# Reading an antibody interface with a bacterial DUF1272 protein

Our target is a bacterial DUF1272 domain-containing protein, and our binder is an antibody Fv made of heavy and light variable domains.

Target sequence: MVALRSTLTCPRCGIRETCEMPVDACMFFHECSGCGELLRPLAGDCCVFCSYGTVPCPPVQEAGAAACCAPDTPPASGAS

Starting design: VH: EVTLKESGPALVKPTQTLTLTCTFSGFSTSSSSMKFGWIRQPPGKALEWLANIESERNNYYNPSLKNRLTISKDTSKNQVVLTMTNMDPVDTATYYCARLERPYFFVWGQGTMVTVSS VL: DIQMTQSPSSLSASVGDRVTITCLASEDIDNYLAWYQQKPGKAPKLLIYAASNLASGVPSRFSGSGSGTDYTLTISSLQPEDFATYYCQQVYGPHSTFGGGTKVEIK

In silico complex, binder last:
Amino acid sequence: MVALRSTLTCPRCGIRETCEMPVDACMFFHECSGCGELLRPLAGDCCVFCSYGTVPCPPVQEAGAAACCAPDTPPASGAS
Amino acid sequence: EVTLKESGPALVKPTQTLTLTCTFSGFSTSSSSMKFGWIRQPPGKALEWLANIESERNNYYNPSLKNRLTISKDTSKNQVVLTMTNMDPVDTATYYCARLERPYFFVWGQGTMVTVSS
Amino acid sequence: DIQMTQSPSSLSASVGDRVTITCLASEDIDNYLAWYQQKPGKAPKLLIYAASNLASGVPSRFSGSGSGTDYTLTISSLQPEDFATYYCQQVYGPHSTFGGGTKVEIK
Repeated sequence: MVALRSTLTCPRCGIRETCEMPVDACMFFHECSGCGELLRPLAGDCCVFCSYGTVPCPPVQEAGAAACCAPDTPPASGAS
Repeated sequence: EVTLKESGPALVKPTQTLTLTCTFSGFSTSSSSMKFGWIRQPPGKALEWLANIESERNNYYNPSLKNRLTISKDTSKNQVVLTMTNMDPVDTATYYCARLERPYFFVWGQGTMVTVSS
Repeated sequence: DIQMTQSPSSLSASVGDRVTITCLASEDIDNYLAWYQQKPGKAPKLLIYAASNLASGVPSRFSGSGSGTDYTLTISSLQPEDFATYYCQQVYGPHSTFGGGTKVEIK
């Protein structure tokens, strides 16, 4: 079963925000509701929920990290 | 193979609202990246980003056009829709839709020319 | 907004030449940069993403380099099909911006 809610922790201000995650997209950008900081995934991640959330985004839950980083190009372990 | 096709009116009068539809195909049934954007290009000029949609609740607009643009996505119809209000002759351009992978535009439609004229 | 200054605006070159095109960002964009090729009457085509990664199917004569605010697209040996206009794009912020373009013409 795919989890659809994840709690993001803002790396700048520490606020915790529970978000409803889309089932069909890896969210790359998120504006922190507390401080306005634009969150981007950490190096090696392609979705903000994978970097800062309590659970990863739905595509990653179903098919792993490659689902977000390069779905139209050949998957490459350890590549950006 | 993913393909995108823009459709909408070729001619719009000043002050009218433009509605453009991008129809996408070639995705697997549970595509992992259903994120899209719109870009325009006036004749002979540079590309200008208009809007991106990551989800129904997460979309971003060019701030110089923010009050005029609305982007939406209907995955049941395989469509992304852009609305642009209060059209003006300076908005004459080719309008492209494109698919996002991460924040990059990996796949583009062929574009549709929109002329704004009395 | 982050401004992208692309130079030169045009250049003339011969087949076989090494061509370099530069983009200068108004602030550090941390390699969140793409390069596109556009031929007349056609949609742009992605060449380079994340400053230096070749997109699928792009010939190895294309390369991207740079960091921070300064980025370069290089064509190591220009081919007849490379005469086109090239654009950089920053995607560091949610409000993306393109450079003004560089037209590469046959000498």

The site consists mostly of loops. Its centre runs from target P22 to F29 and offers exposed backbone, the acidic D24 and the aromatic pair F28 and F29, with L38, R40 and C46 nearby. Numbering is sequential along each chain rather than by an antibody convention. Every structure and outcome here is a model's prediction, untested by experiment.

## 1. Heavy M34->L and light G93->L

Q: Does combining heavy M34->L with light G93->L reduce predicted binding?

A: No, it increases it. Heavy L34 keeps the backbone hydrogen bond to target D24, though methionine's packing there goes. Light L93, like glycine, only grazes the target. Elsewhere, heavy S33 now meets target A25 and light P94 meets target F29, so the benefit may be indirect. Both mutations enter the working design.

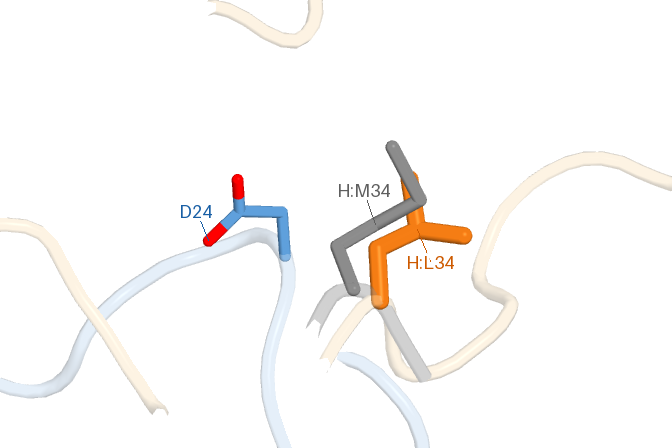
Heavy M34->L beside target D24, with the old side chain gray, the new one orange and the target blue. The close-ups each come from a single predicted structure, whose polar contacts are dashed; a bond that most other predictions lack is treated as absent in the text.

## 2. Heavy E101->I and light Y92->E

Q: Does the variant with heavy E101->I and light Y92->E gain or lose affinity?

A: It loses a great deal of predicted affinity. In the working design, heavy E101 hydrogen-bonds to the backbone of target A70, and light Y92 lies against target R40. The variant cannot be placed reliably; losing either the hydrogen-bonding carboxylate or the aromatic ring could be responsible.

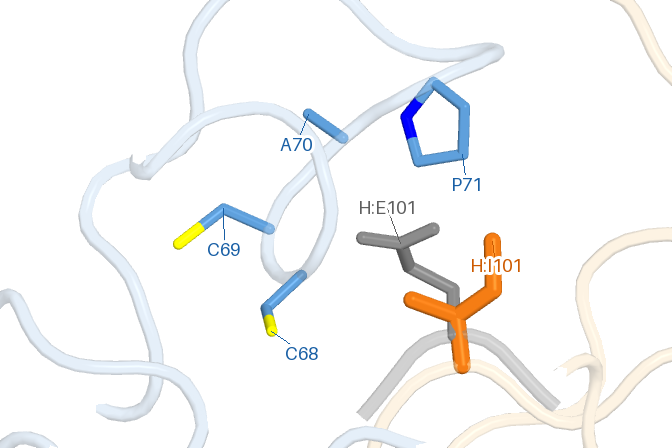
Heavy E101->I overlaid on the earlier pose, near target C69, A70 and P71.

## 3. Heavy E54->I and light Y32->F

Q: What is the binding consequence of heavy E54->I with light Y32->F?

A: Sharply reduced binding is predicted. Heavy E54 hydrogen-bonds to the backbone of target F28, while light Y32 touches target F28, R40 and A79. Both mutations remove polar groups, which may matter here, but no dependable pose emerges to show how.

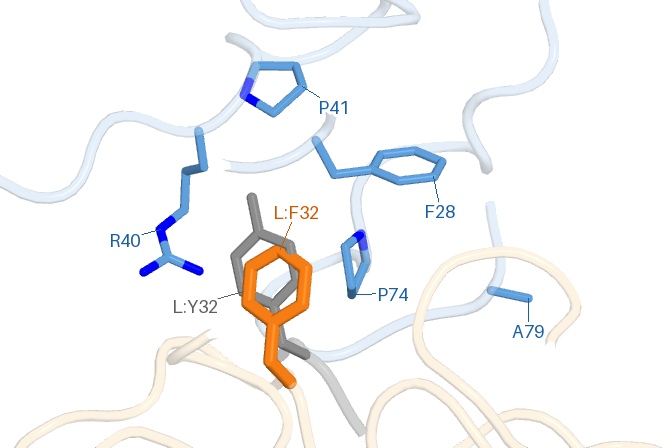
Light Y32->F with target F28, R40 and A79.

## 4. Heavy Y60->I and heavy R99->Y

Q: What outcome should we expect from heavy Y60->I with heavy R99->Y?

A: Binding is expected to be severely impaired. Heavy Y60 only brushes target F29, heavy R99 has no lasting contact, and the variant's placement is uncertain. The contacts do not explain this loss.

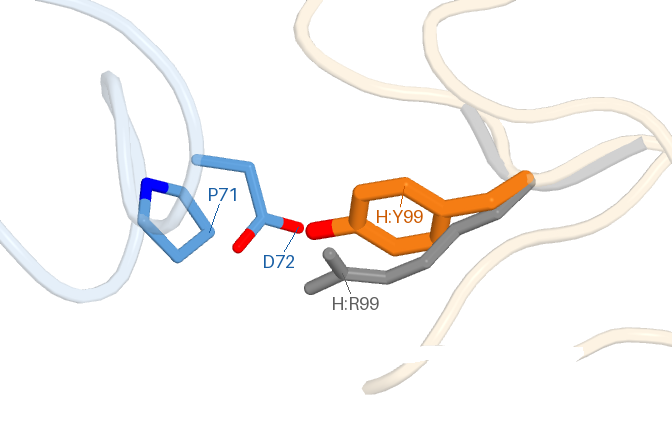
Heavy R99->Y overlaid on the earlier pose, near target P71 and D72.

## 5. Heavy S33->M and light Y92->A

Q: Does heavy S33->M with light Y92->A reduce predicted binding?

A: Yes, greatly, and no reliable pose remains. Heavy S33 fits against target A25 and hydrogen-bonds to the C26 backbone, a role that seems ill suited to methionine. Alanine at light 92 also removes the ring that rests on target R40.

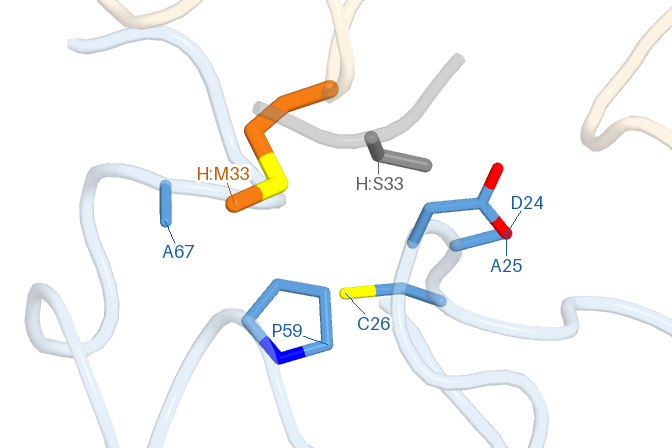
Heavy S33->M with target D24, A25 and C26.

## 6. Heavy R99->V and light Y49->V

Q: Is affinity gained or lost with heavy R99->V and light Y49->V?

A: Much of the predicted affinity is lost. Neither original residue holds the target steadily, and the variant's pose is unresolved, so contacts offer no explanation. With heavy R99 replaced in two poor variants, we might suspect that it supports the shape of CDR-H3.

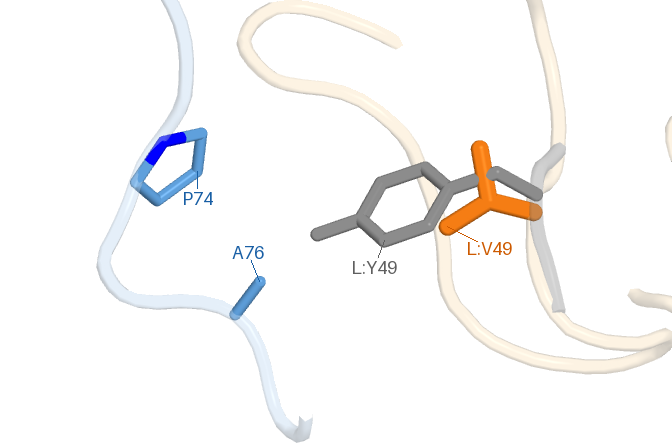
Light Y49->V overlaid on the earlier pose, near target P74 and A76.

## 7. Heavy R102->Y and light P94->F

Q: What do heavy R102->Y and light P94->F mean for binding?

A: Much weaker predicted binding, with no trustworthy pose. Heavy R102 lies against target F28 and C46 and hydrogen-bonds to the C69 backbone; light P94 meets target F29 and L38. Bulky rings may fit poorly beside the target's own aromatic pair.

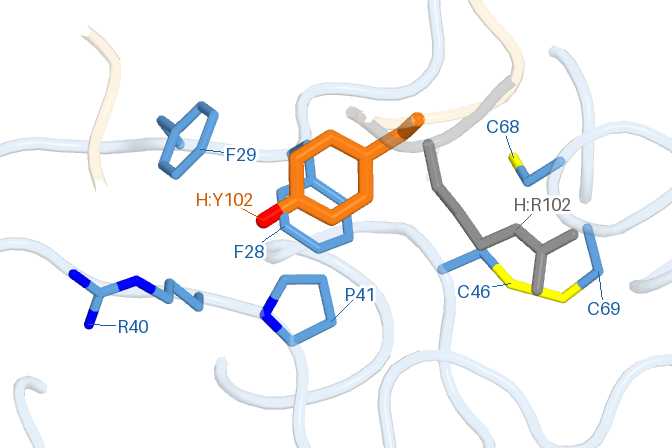
Heavy R102->Y overlaid on the earlier pose, near target F28, C46 and C69.

## 8. Heavy R102->N and light Y49->F

Q: How should heavy R102->N with light Y49->F compare with the working design?

A: Binding is expected to be impaired. Heavy N102 still touches target F28 and C46 but lacks the bond to C69, and heavy E54 loses target M27. New contacts from light F49 to target T73 and P74, and from light S56 to target D72, apparently do not compensate.

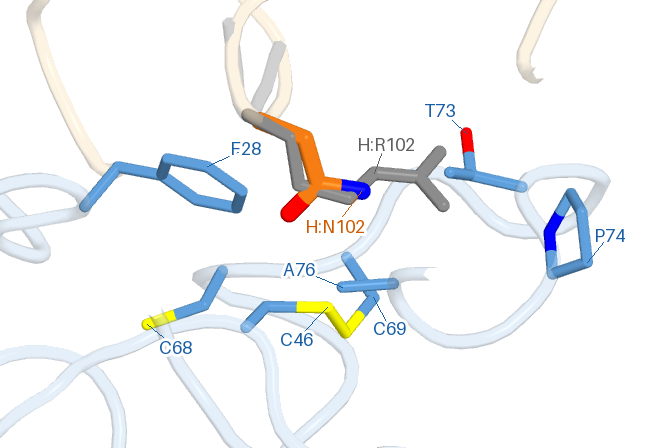
Heavy R102->N with target F28, C46 and C69.

## 9. Heavy S31->T and heavy E54->Y

Q: Does heavy S31->T with heavy E54->Y reduce predicted binding?

A: Yes, it does. Heavy Y54 meets target F28 and F29, giving up glutamate's M27 contact and its bond to the F28 backbone. Heavy 31 loses only faint contacts. The pose shifts and heavy S33 leaves target A25 and C26 for P59. New hydrogen bonds form to target C68 and D24, but the original arrangement seems preferable.

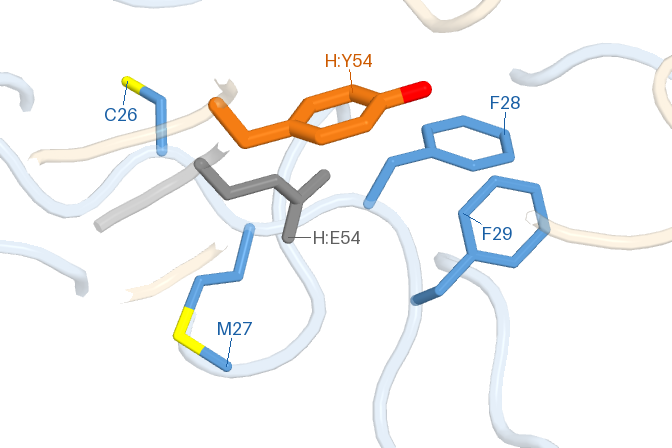
Heavy E54->Y with target M27, F28 and F29.

## 10. Light Y49->F and light A50->Y

Q: Does the variant with light Y49->F and light A50->Y gain or lose affinity?

A: Neither; predicted affinity is roughly conserved. Light Y50 reaches target A79, where alanine only skimmed G78, and light F49 brushes target D72. Extra contact at this edge appears to add little, and neither mutation is kept.

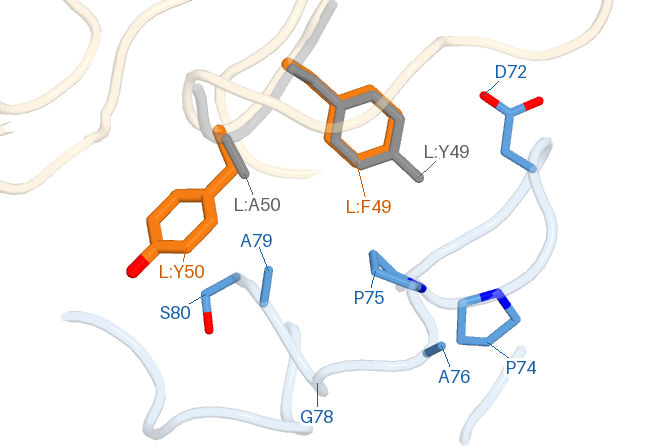
Light A50->Y and Y49->F with target D72, G78 and A79.

## 11. Heavy S55->W and light Y92->Q

Q: What happens to binding with heavy S55->W and light Y92->Q?

A: It is predicted to fall steeply, and the pose becomes uncertain. Heavy S55 sits against target P22, where tryptophan may be too large. Light Y92 again loses the ring that meets target R40, although each of its replacements comes with another suspect mutation.

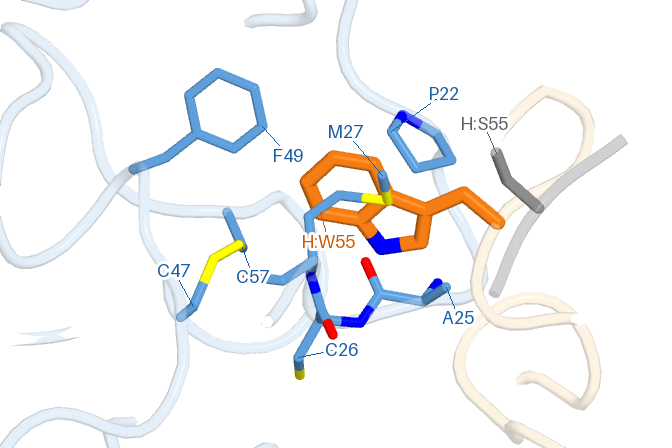
Heavy S55->W overlaid on the earlier pose, near target P22, A25 and M27.

## 12. Heavy S32->I and heavy L34->P

Q: What do we expect from heavy S32->I with heavy L34->P?

A: Greatly impaired binding is predicted. Heavy I32 gains contact with target P59 and A67, but heavy P34 loses the backbone bond to target D24. Heavy K35 stops packing against target A25 and C26, and heavy E54 against M27. Proline, which lacks an amide hydrogen and restricts the backbone, is the likelier culprit.

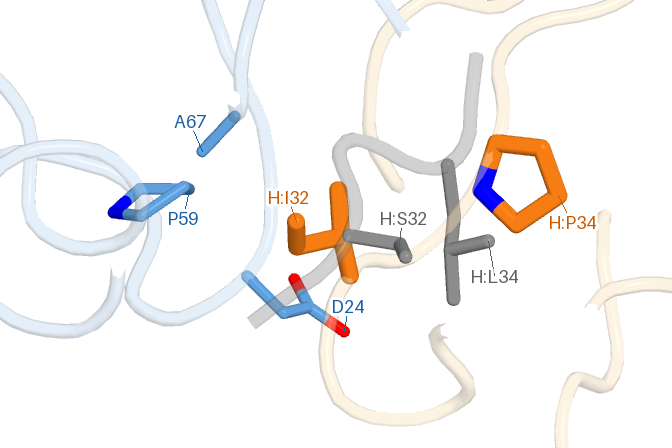
Heavy S32->I and L34->P with target D24, P59 and A67.

## 13. Heavy L34->M and heavy S55->G

Q: Does heavy L34->M with heavy S55->G reduce predicted binding?

A: Yes, by a wide margin. Heavy 34 releases target D24, heavy 55 leaves target P22, and packing on target C26 and F28 thins. Since methionine makes the D24 bond in the starting design, glycine may be loosening the fit, though this variant cannot separate the two.

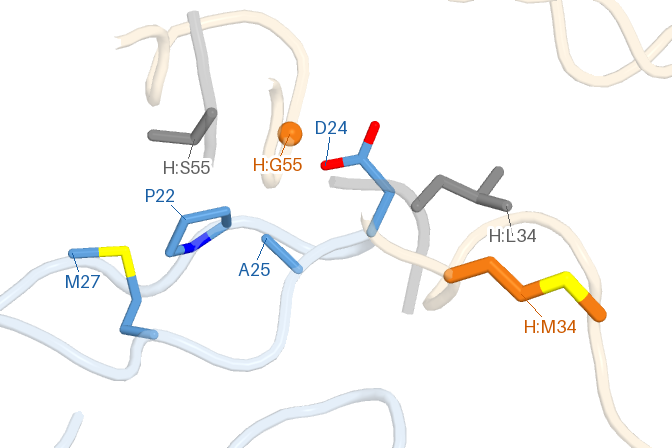
Heavy S55->G and L34->M with target P22, D24 and A25.

## 14. Heavy S33->T and light P94->Q

Q: Do heavy S33->T and light P94->Q raise or lower affinity?

A: They lower predicted affinity drastically, leaving no convincing pose. Threonine keeps a hydroxyl, but its branch may crowd target A25 and C26. Glutamine puts a flexible, polar group where light P94 meets the hydrophobic target F29 and L38. Either could do harm.

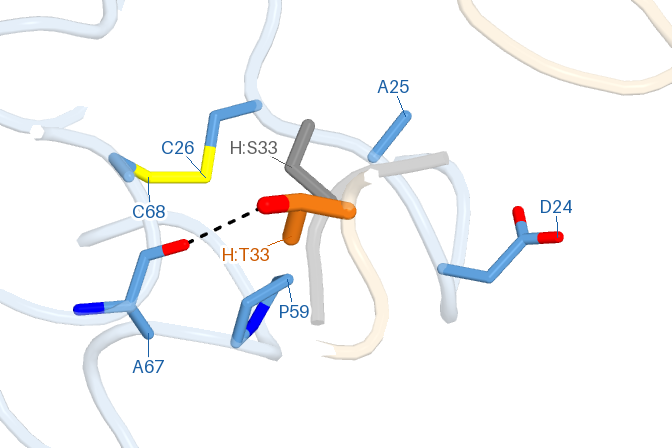
Heavy S33->T with target A25, C26 and P59.

## 15. Heavy S31->T and heavy F106->H

Q: What is the binding consequence of heavy S31->T with heavy F106->H?

A: Predicted binding is essentially unaltered. Heavy 31 still only grazes the target, and heavy 106 has no steady contact in either form. Light Y49 picks up target D72 while heavy E101 loses its packing on target A70. Both mutated positions look peripheral, and the working design stands.

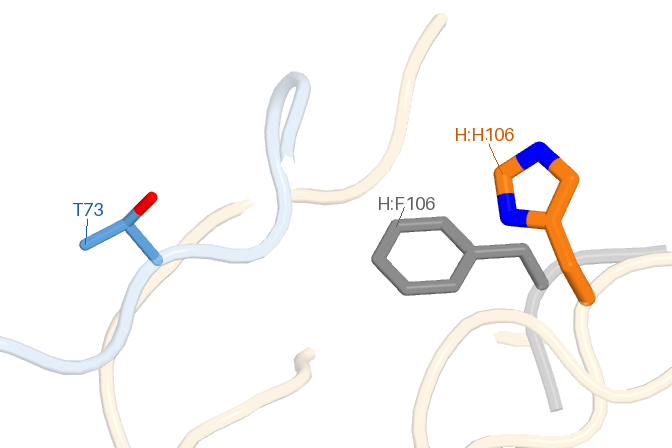
Heavy F106->H with target T73.

## 16. Heavy S32->L and heavy S33->D

Q: How should heavy S32->L with heavy S33->D compare with the working design?

A: Binding is expected to improve. Where serine only brushed target D24, heavy L32 rests on the helical target residues P59 and E62. Heavy D33 preserves the contacts with target A25 and C26, including the hydrogen bond. Leucine's added nonpolar surface plausibly outweighs the packing lost by heavy K35 on target C26 and heavy E101 on target A70, but the credit belongs to the pair. Both join the working design.

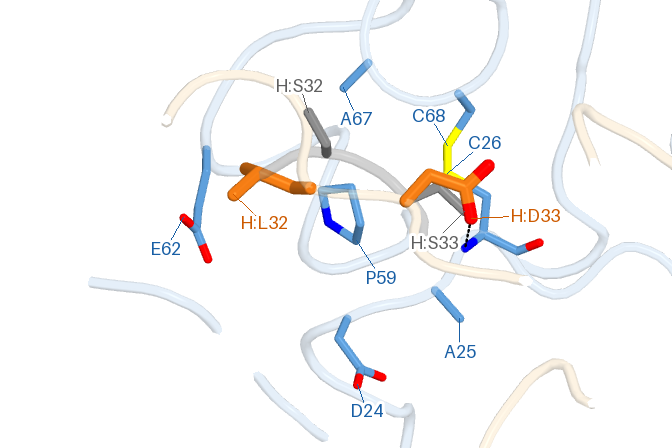
Heavy S33->D and S32->L with target A25, C26, P59 and E62.

## 17. Heavy R102->E and light V91->G

Q: Does heavy R102->E with light V91->G reduce predicted binding?

A: Yes, it reduces it. Heavy E102 keeps target F28 but trades C46 for F29, and heavy E54 loses its packing on F28. Light 91 scarcely reaches target F29 either way. Arginine's length or charge may suit this spot better, though glycine could also loosen CDR-L3.

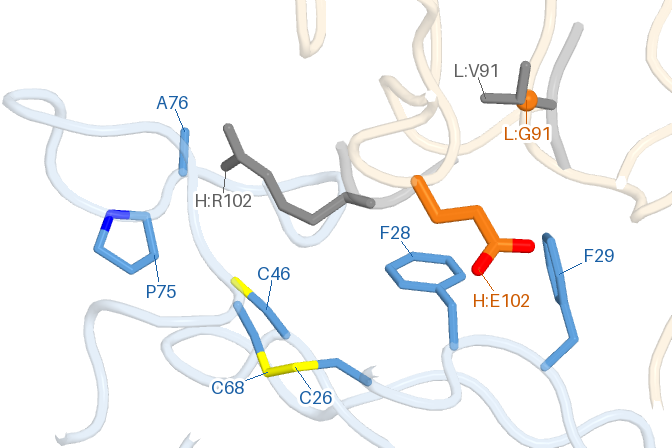
Heavy R102->E and light V91->G with target F28, F29 and C46.

## 18. Heavy P103->L and light Y49->I

Q: Does the variant with heavy P103->L and light Y49->I gain or lose affinity?

A: It loses predicted affinity. Heavy L103 touches target F28 and F29 as proline does, but neighbouring heavy R102 loses F28. Light I49 adds only glancing contact with target T73 and P74. Proline's rigidity may help hold CDR-H3 against the aromatic pair.

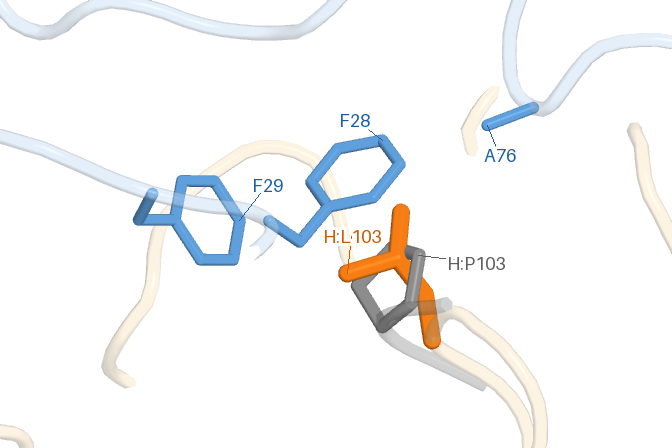
Heavy P103->L with target F28, F29 and A76.

## What this target wants from a binder

The best design carries heavy S32->L, S33->D and M34->L with light G93->L, and it is predicted to bind far better than the start.

Final design: VH: EVTLKESGPALVKPTQTLTLTCTFSGFSTSSLDLKFGWIRQPPGKALEWLANIESERNNYYNPSLKNRLTISKDTSKNQVVLTMTNMDPVDTATYYCARLERPYFFVWGQGTMVTVSS VL: DIQMTQSPSSLSASVGDRVTITCLASEDIDNYLAWYQQKPGKAPKLLIYAASNLASGVPSRFSGSGSGTDYTLTISSLQPEDFATYYCQQVYLPHSTFGGGTKVEIK

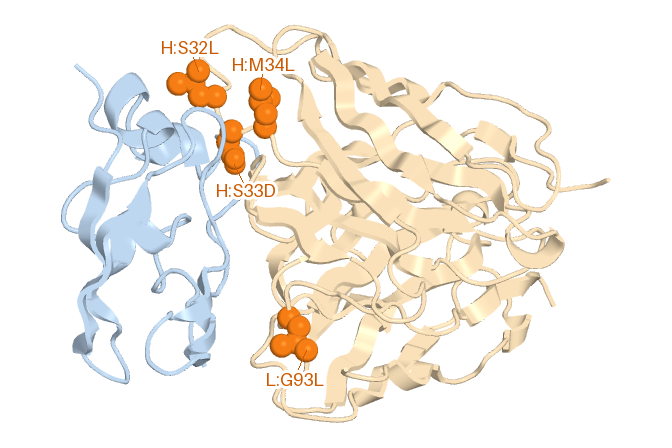
The final complex, with the target pale blue, the binder pale orange and side chains that differ from the start as orange spheres.

The predictions favor hydrogen bonds to the target's exposed backbone. Heavy D33 and K35 engage target C26, heavy E54 engages target F28, and the backbone of heavy L34 pairs with target D24, which also forms a salt bridge with heavy K73. Beside these, they favor a nonpolar leucine at heavy 32 against target P59 and E62, and a small serine at heavy 55 against target P22.

Around target F28 and F29, they favor the long arginine at heavy 102 and compact prolines at heavy 103 and light 94, with tyrosines at light 32 and 92 meeting target R40.

They argue against proline at heavy 34, methionine or threonine at heavy 33, tryptophan or glycine at heavy 55, and hydrophobic replacements for heavy E54 or R99. Extra contact from light 49 and 50 brings no evident reward. Because the mutations come in pairs, each preference at a single position remains an inference.